Tuning a minibinder against N-acetylglutamate synthase

The target is an N-acetylglutamate synthase from Actinomycetes, possibly a single domain of it, and the binder is a 71-residue miniprotein.

Target sequence: MIDYDGRSFRNTGYPAGEDAPVGHYRQDGDLLWADFDGGPVRRGSLNGRVEPDGNLEFAYTMVLADGEVVAGRCWSTPEFLDDGRIRLNERWERYGAHADSGESALEEVRT

Starting design: SRLETPEEVIEKFLASFNRLMRQLNKVEKRIKKTKDKEDKAYLEDAAQQIFDMIESLIKSFEEKLAAALAQ

Predicted starting complex, target first:
């Protein structure tokens, strides 16, 4: 099973050096959780699970910088980069009045 | 919501297995080209984690296939 515990992931949709969402992932067995903030995200959190092939499935909530409250789901597939860092390729959905869906990617940042 | 057929279980397994095998091969090739001791150790850890995922995937596949065939 892949070990996400203590790894941090930055949203690649933001130019290098720019303030961007960063999440701090924790894991216990197949249980996954994280806190994230940065860019338009004032505070976010996620809870979910890790599948045997390293795929992630989680629900998230966040408060945006403009005060909006968002809830959604995400499915992530890990890919190992040439330098051994993890990239997470994400498909996400948002619920309710903000119903939307999309794709995004995160890349591991060294701490 | 519905039970997976044996065909769906096999198809999902092959997709994940082929993805992980391609990633393992890429990392192993990079290890051979890497001279820096720290960078190499990081890549070797990544290769080990990919190997462990493949083992977990095979075990999960055997269980899911058995369940799908029992239906």
């Amino acid at each position: 099973m892949i070990d996400y515990d203590g790894r941090s992931f930055r949203n690649t949709g933001y130019p290098a050096g720019e303030d961007a969402p960063v999440g701090h992932y924790r894991q216990d067995g197949d249980l996954l959780w994280a806190d994230f903030d940065g860019g338009p995200v004032r505070r976010g959190s996620l809870n979910g699970r890790v599948e045997p092939d390293g795929n992630l499935e989680f629900a998230y909530t966040m408060v945006l910088a403009d005060g909006e409250v968002v809830a959604g789901r995400c499915w992530s597939t890990p890919e190992f980069l040439d330098d051994g860092r993890i990239r997470l390729n994400e498909r996400w959905e948002r619920y309710g009045a903000h119903a939307d869906s999309g794709e995004s990617a995160l890349e591991e940042v060294r701490t | 919501s519905r039970l997976e057929t044996p065909e769906e279980v096999i198809e999902k397994f092959l997709a994940s297995f082929n993805r992980l095998m391609r990633q393992l091969n890429k990392v192993e090739k990079r290890i051979k080209k890497t001279k820096d001791k720290e960078d190499k150790a990081y890549l070797e850890d990544a290769a080990q984690q990919i190997f462990d995922m493949i083992e977990s995937l095979i075990k999960s596949f055997e269980e899911k296939l058995a369940a799908a065939l029992a239906q």

The starting design lays two helices against a patch of strands and loops. On helix 1, Ser16, Arg19 and Leu20 gather around the target's loop residue Asp53. Gln23 hydrogen-bonds to the backbone of the target's Pro78, while Lys26 and Arg30 form salt bridges with its Asp82. On helix 2, Ala46, Ile50 and Met53 cover the target's Phe80, with Tyr42 near its Gly84, Gln49 and Ser56 at its N-terminus, and Ser60 on its Pro52.

All structures and outcomes here are computed, from predicted models judged at the interface, and none is measured. Each variant mutates one binder residue and is compared with the incumbent, the best design up to that point.

1. Basically, Leu20→Ile pushes predicted binding sharply upward. Both side chains rest against the target's Asp53, and elsewhere the binder actually loses Gln49's hydrogen bond to target Arg7 and Met53's packing on target Phe80. The contacts don't explain the gain, though isoleucine's branching near the backbone may fit this spot better. Ile20 joins the incumbent.

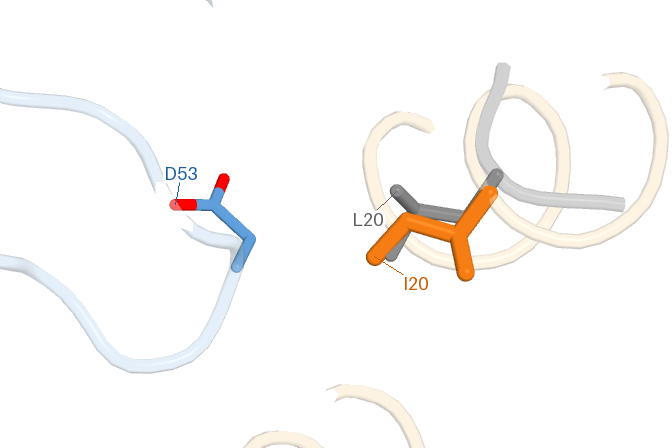
Leu20→Ile beside Asp53, with the old side chain in gray, the new one in orange and target residues in blue. Dashes in these pictures mark polar contacts in a single prediction; the text follows the consensus of the predictions, so the two can differ.

2. Ser16→Asp appears highly detrimental to predicted binding. Serine hydrogen-bonds to the target's Asp53 and sits snugly against it, whereas the variant cannot be placed on the target with confidence. A likely cause is that a hydrogen-bond donor has become a negative charge facing another negative charge. Ser16 stays.

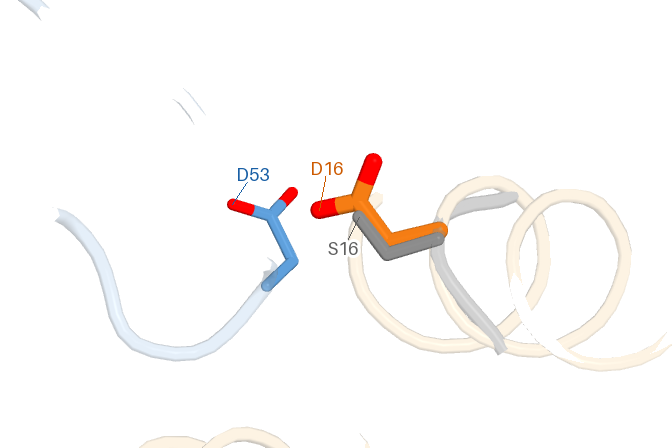
Ser16→Asp next to the target's Asp53, with the variant overlaid on the earlier design's pose.

3. With the incumbent as the baseline, Tyr42→Arg greatly lowers predicted affinity. The incumbent's tyrosine lies against the target's Gly84 and Arg110, but with arginine no reliable binding arrangement emerges. Putting a positive charge beside Arg110 plausibly causes repulsion, and the mutation is dropped.

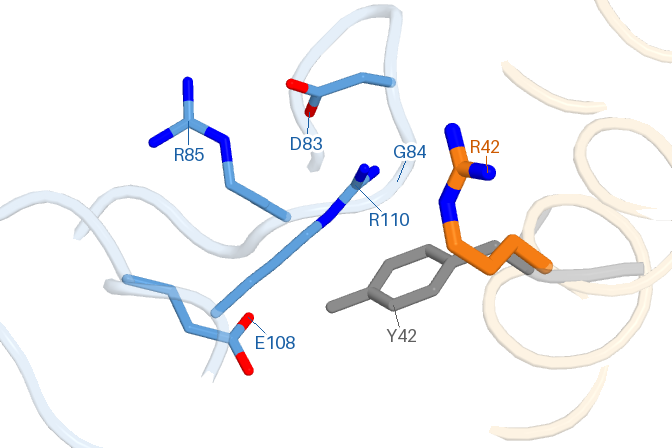
Tyr42→Arg overlaid on the earlier design's pose, near the target's Gly84, Arg85, Glu108 and Arg110.

4. Flag on Ala46→Val: a large predicted affinity loss. Alanine's methyl group touches the target's Phe80, and with valine the position of the whole binder becomes uncertain. There is probably too little room beside the ring for a branched side chain, so Ala46 remains.

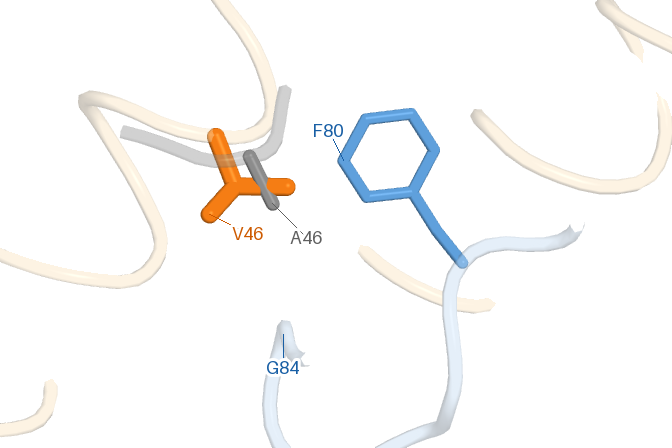
Ala46→Val with the target's Phe80 and Gly84.

5. Basically, Lys26→Pro pushes modelled binding steeply downward. In the incumbent, lysine bonds to the backbone of the target's Phe80 and pairs with its Asp82. Proline only grazes Asp82, and binder Arg30 stops packing there too, although Gln23 and Gln49 pick up contacts. Proline lacks the backbone NH that a helix relies on, so distortion of helix 1 may be the real cost. The incumbent stands.

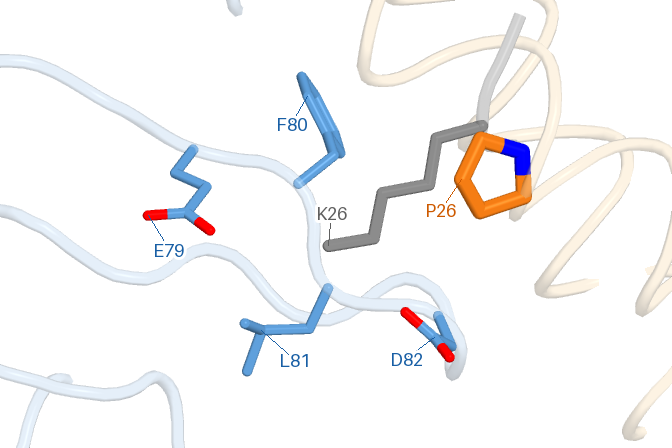
Lys26→Pro alongside the target's Glu79, Phe80, Leu81 and Asp82.

6. Ile20→Phe appears detrimental to binding in the model. Where isoleucine sits firmly on the target's Asp53, the ring merely brushes Asp53 and Pro78. Binder Gln23 gains contacts, but Ser16 lets go of Asp53 and Arg19 loses its salt bridge to it. The bulky ring seems to crowd out its polar neighbors, and Ile20 is kept.

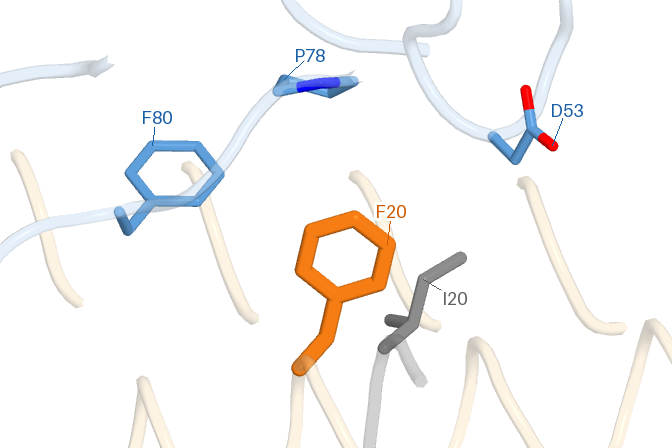
Ile20→Phe near the target's Asp53, Pro78 and Phe80.

7. Relative to the incumbent, Gln49→Tyr lowers computed affinity by a wide margin. Glutamine hydrogen-bonds to the backbone of the target's Asp3, while the tyrosine variant finds no convincing fit. A large, rigid ring may be too much for the space beside the target's N-terminus. It is set aside.

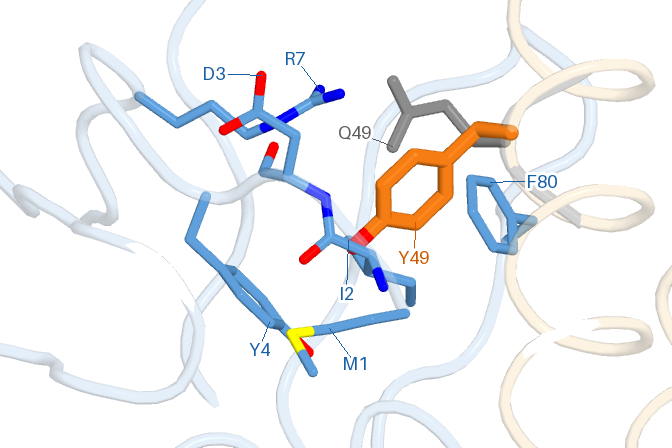
Gln49→Tyr overlaid on the earlier design's pose, among the target's Met1 to Tyr4, Arg7 and Phe80.

8. Flag on Gln23→Asn: a large predicted affinity gain. Glutamine bonds to the backbone of the target's Pro78. Asparagine, one carbon shorter, bonds to the Phe80 backbone instead and nestles against Glu79 and Phe80. Binder Arg19 takes over the Pro78 backbone, and Gln49 regains its bond to target Arg7. The shorter amide apparently lets the helix engage more of this strand. Asn23 is carried forward with Ile20.

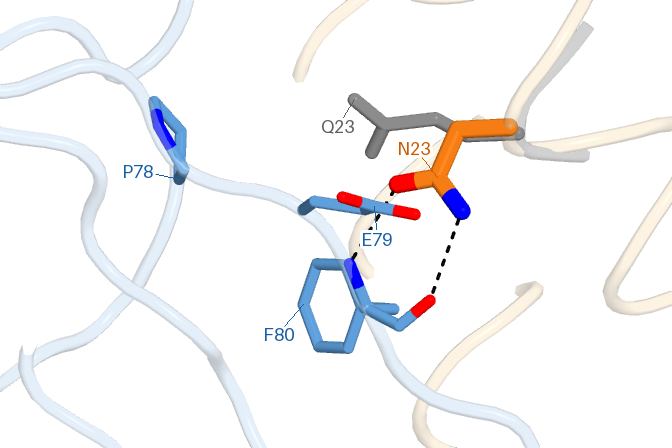
Gln23→Asn along the target's Pro78, Glu79 and Phe80.

9. Basically, Arg19→Tyr sends predicted binding a long way down. Arginine forms a salt bridge with the target's Asp53, hydrogen-bonds to Asn55 and the backbones of Asp53 and Pro78, and leans on Thr77. Tyrosine keeps only the Thr77 and Pro78 contacts, and the packing of binder Asn23 slips as well. A neutral hydroxyl seems a poor substitute for a charged group that donates hydrogen bonds in several directions. Arg19 stays.

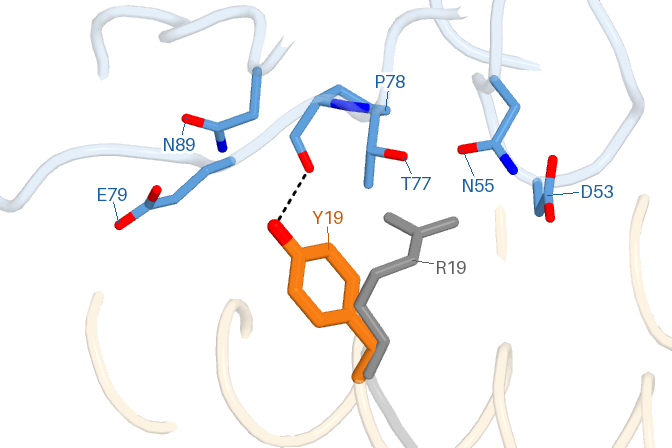
Arg19→Tyr amid the target's Asp53, Asn55, Thr77 and Pro78.

10. Arg19→Phe appears severely detrimental to computed binding. The model gives no dependable placement for this variant. Phenylalanine has neither charge nor a hydrogen-bonding group, so it presumably leaves the target's Asp53, Asn55 and Pro78 without the partner that arginine provides. The incumbent is unchanged.

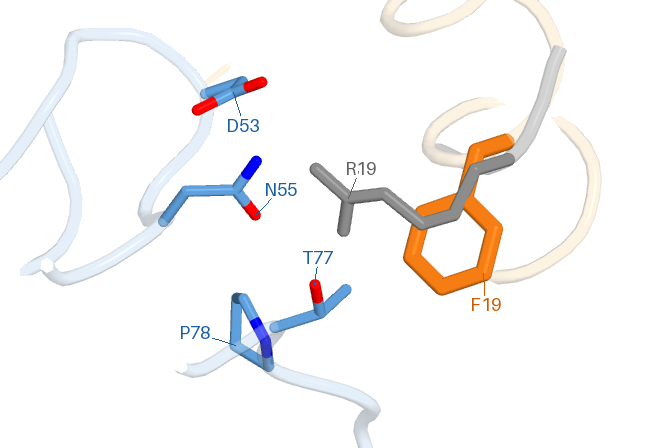
Arg19→Phe with the target's Asp53, Asn55, Thr77 and Pro78.

11. With the incumbent as the baseline, Ser60→Ala keeps predicted affinity about level. Either residue rests on the target's Pro52, which suggests that a small side chain is enough and the hydroxyl adds little. With no clear gain, serine is retained.

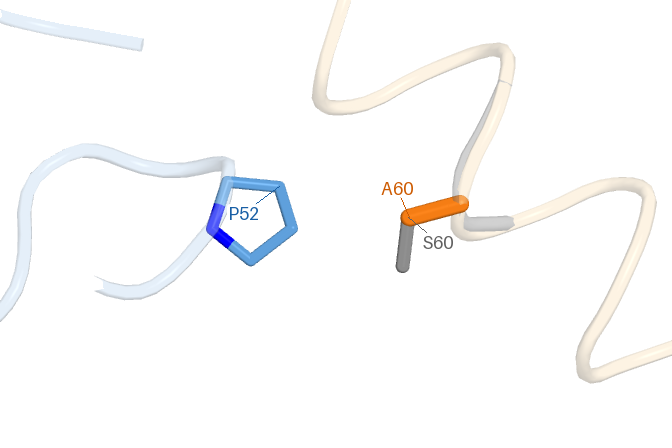
Ser60→Ala against the target's Pro52.

12. Flag on Gln49→Ile: probably no change in predicted affinity. Isoleucine preserves glutamine's contact with the target's Phe80 but gives up the hydrogen bonds to Arg7 and the Asp3 backbone. Binder Asp52 also loses its backbone bond to target Met1, and Ser56 comes off target Pro52. These links look dispensable or compensated, so tyrosine's earlier trouble more likely comes from its shape. Gln49 remains.

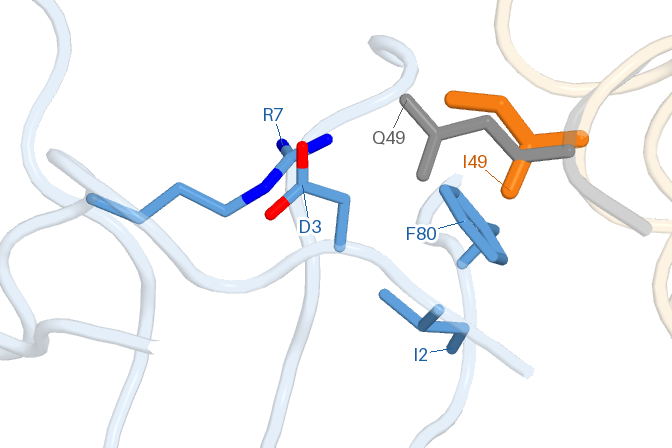
Gln49→Ile near the target's Ile2, Asp3, Arg7 and Phe80.

13. Basically, Val27→Ser drives expected binding far downward. Valine only skims the target's Phe80, serine makes no lasting contact, and binder Lys26 loses its current salt bridge to target Glu79. Such modest changes hardly explain the drop. Valine may support packing between the binder's helices or shield the nonpolar patch around Phe80, and it is kept.

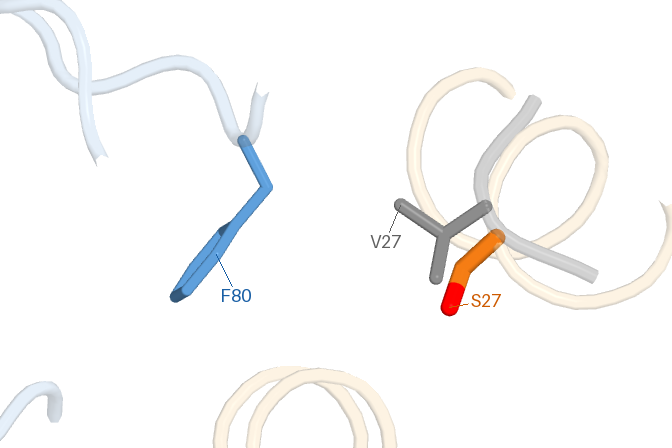
Val27→Ser near the target's Phe80.

14. Met53→Phe appears strongly detrimental to modelled binding. The binder's methionine lies on the target's Ile2 and Asp53. Phenylalanine holds both and adds Phe80, and new packing appears around target residues 82 to 84. However, binder Ser16 detaches from Asp53 and Arg19 loses its bond to that residue's backbone. The stiff ring may shift the binder, trading well-placed hydrogen bonds for less useful packing. Methionine stays.

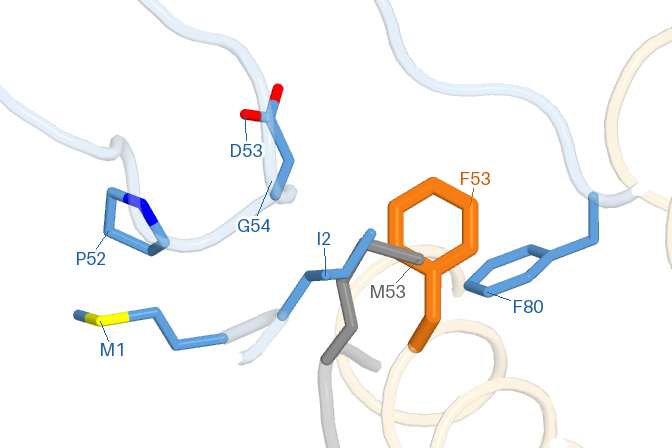
Met53→Phe among the target's Met1, Ile2, Pro52, Asp53, Gly54 and Phe80.

15. Compared with the incumbent, Lys26→Ser leaves computed affinity roughly at baseline. The salt bridge to the target's Glu79 disappears and serine forms nothing stable in its place. That bridge evidently contributes little, which supports reading the proline result as a backbone problem. The incumbent keeps its lysine.

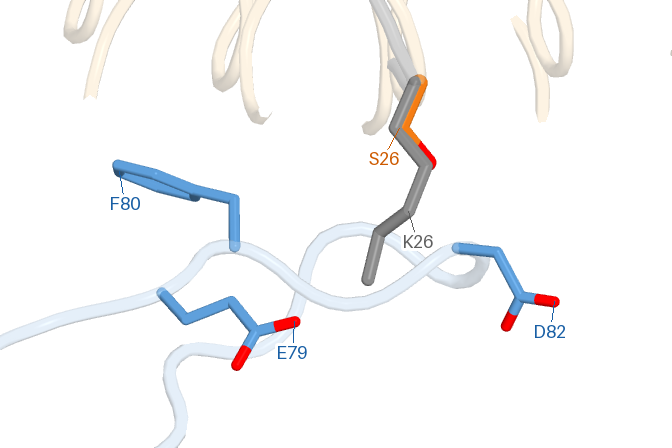
Lys26→Ser with the target's Glu79, Phe80 and Asp82.

16. Flag on Asn23→Met: a large predicted affinity loss. Methionine still lies against the target's Glu79 and Phe80 but cannot reproduce asparagine's hydrogen bond to the Phe80 backbone. Taken with the glutamine comparison, this suggests that the site needs both a polar tip and a short reach. Asn23 stays.

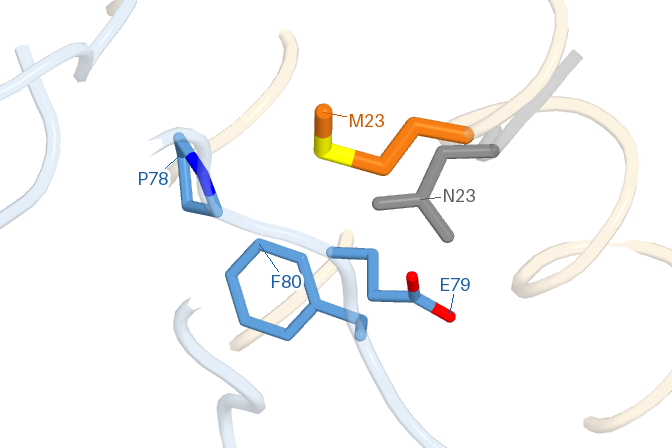
Asn23→Met beside the target's Pro78, Glu79 and Phe80.

17. Basically, Arg19→Ser pushes predicted binding heavily downward. Serine holds none of arginine's partners on the target, and binder Ser16, Asn23 and Gln49 each lose some grip. New contacts from binder Asp39 and Tyr42, near the target's C-terminus, do not compensate. As with the aromatic replacements, the likely deficit is a long, charged hydrogen-bond donor. Arg19 is retained.

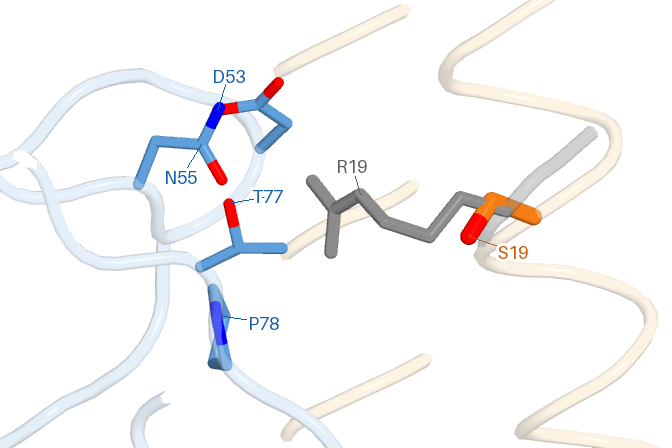
Arg19→Ser facing the target's Asp53, Asn55, Thr77 and Pro78.

18. Ile20→Val appears detrimental to predicted binding. Valine, one carbon smaller, scarcely reaches the target's Asp53, and a new contact between binder Met53 and target Met1 does not offset this. Branching near the backbone therefore seems insufficient without isoleucine's length. Ile20 remains.

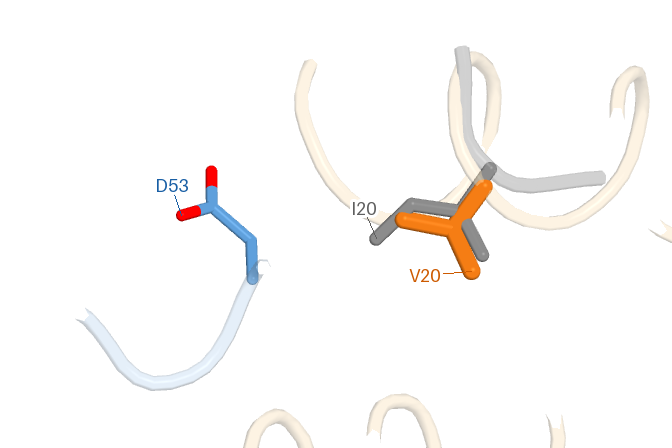
Ile20→Val next to the target's Asp53.

19. With the incumbent as the baseline, Tyr42→Leu raises predicted affinity. Tyrosine contacts the target's Gly84 and Arg110 and hydrogen-bonds to the latter, while leucine keeps only the packing on Arg110. The contacts alone don't explain the improvement. A compact, uncharged side chain may settle more easily here, without the repulsion suspected for arginine. Leu42 is adopted.

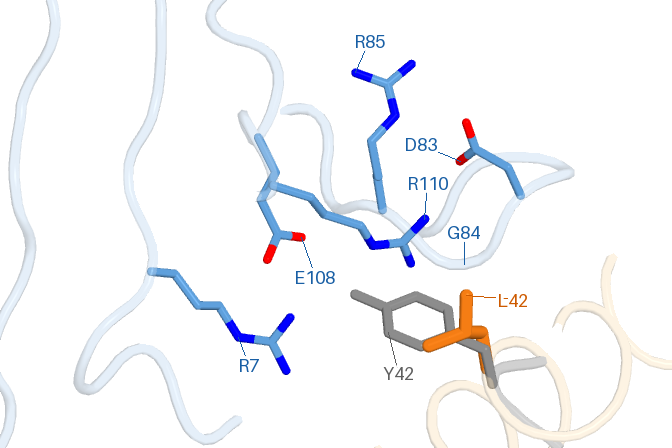
Tyr42→Leu near the target's Asp83, Gly84, Arg85, Glu108 and Arg110.

The best design overall is Leu20→Ile/Gln23→Asn/Tyr42→Leu. It has a confidently modelled interface and is predicted to bind far better than the starting design.

Final design: SRLETPEEVIEKFLASFNRIMRNLNKVEKRIKKTKDKEDKALLEDAAQQIFDMIESLIKSFEEKLAAALAQ

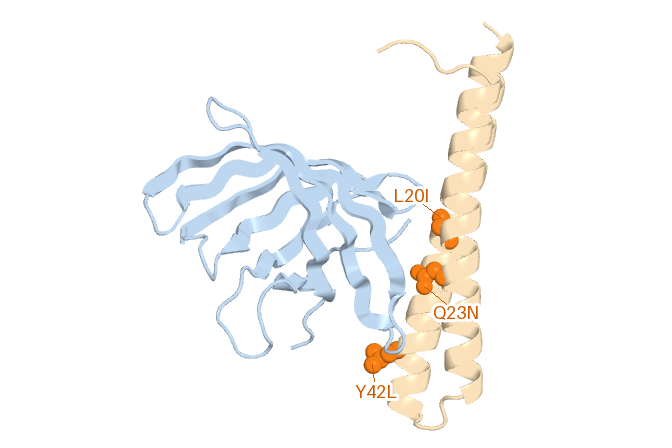
The whole final complex, with the target in pale blue, the binder in pale orange and the side chains that differ from the start as orange spheres.

What does this target want from a binder? The predictions favor precise polar contacts from helix 1. Around the target's Asp53, that means serine at binder position 16, arginine at 19 to link that loop with the Thr77–Pro78 strand, and isoleucine at 20, which outdoes leucine, valine and phenylalanine. At 23, they favor asparagine, a short amide that bonds to the target's Phe80 backbone.

The nonpolar positions call for fit more than bulk: valine at 27 and alanine at 46 near the target's Phe80, flexible methionine at 53 over its Ile2 and Asp53, and leucine at 42 against its Arg110. There is some latitude at binder positions 26, 49 and 60, where serine, isoleucine and alanine, respectively, make little predicted difference.

The predictions argue against like charges facing the target's Asp53 or Arg110, proline within helix 1, extra bulk at 46, and aromatic rings at 19, 20, 49 or 53. Above all, they disfavor added packing that comes at the expense of the hydrogen bonds around the target's Asp53.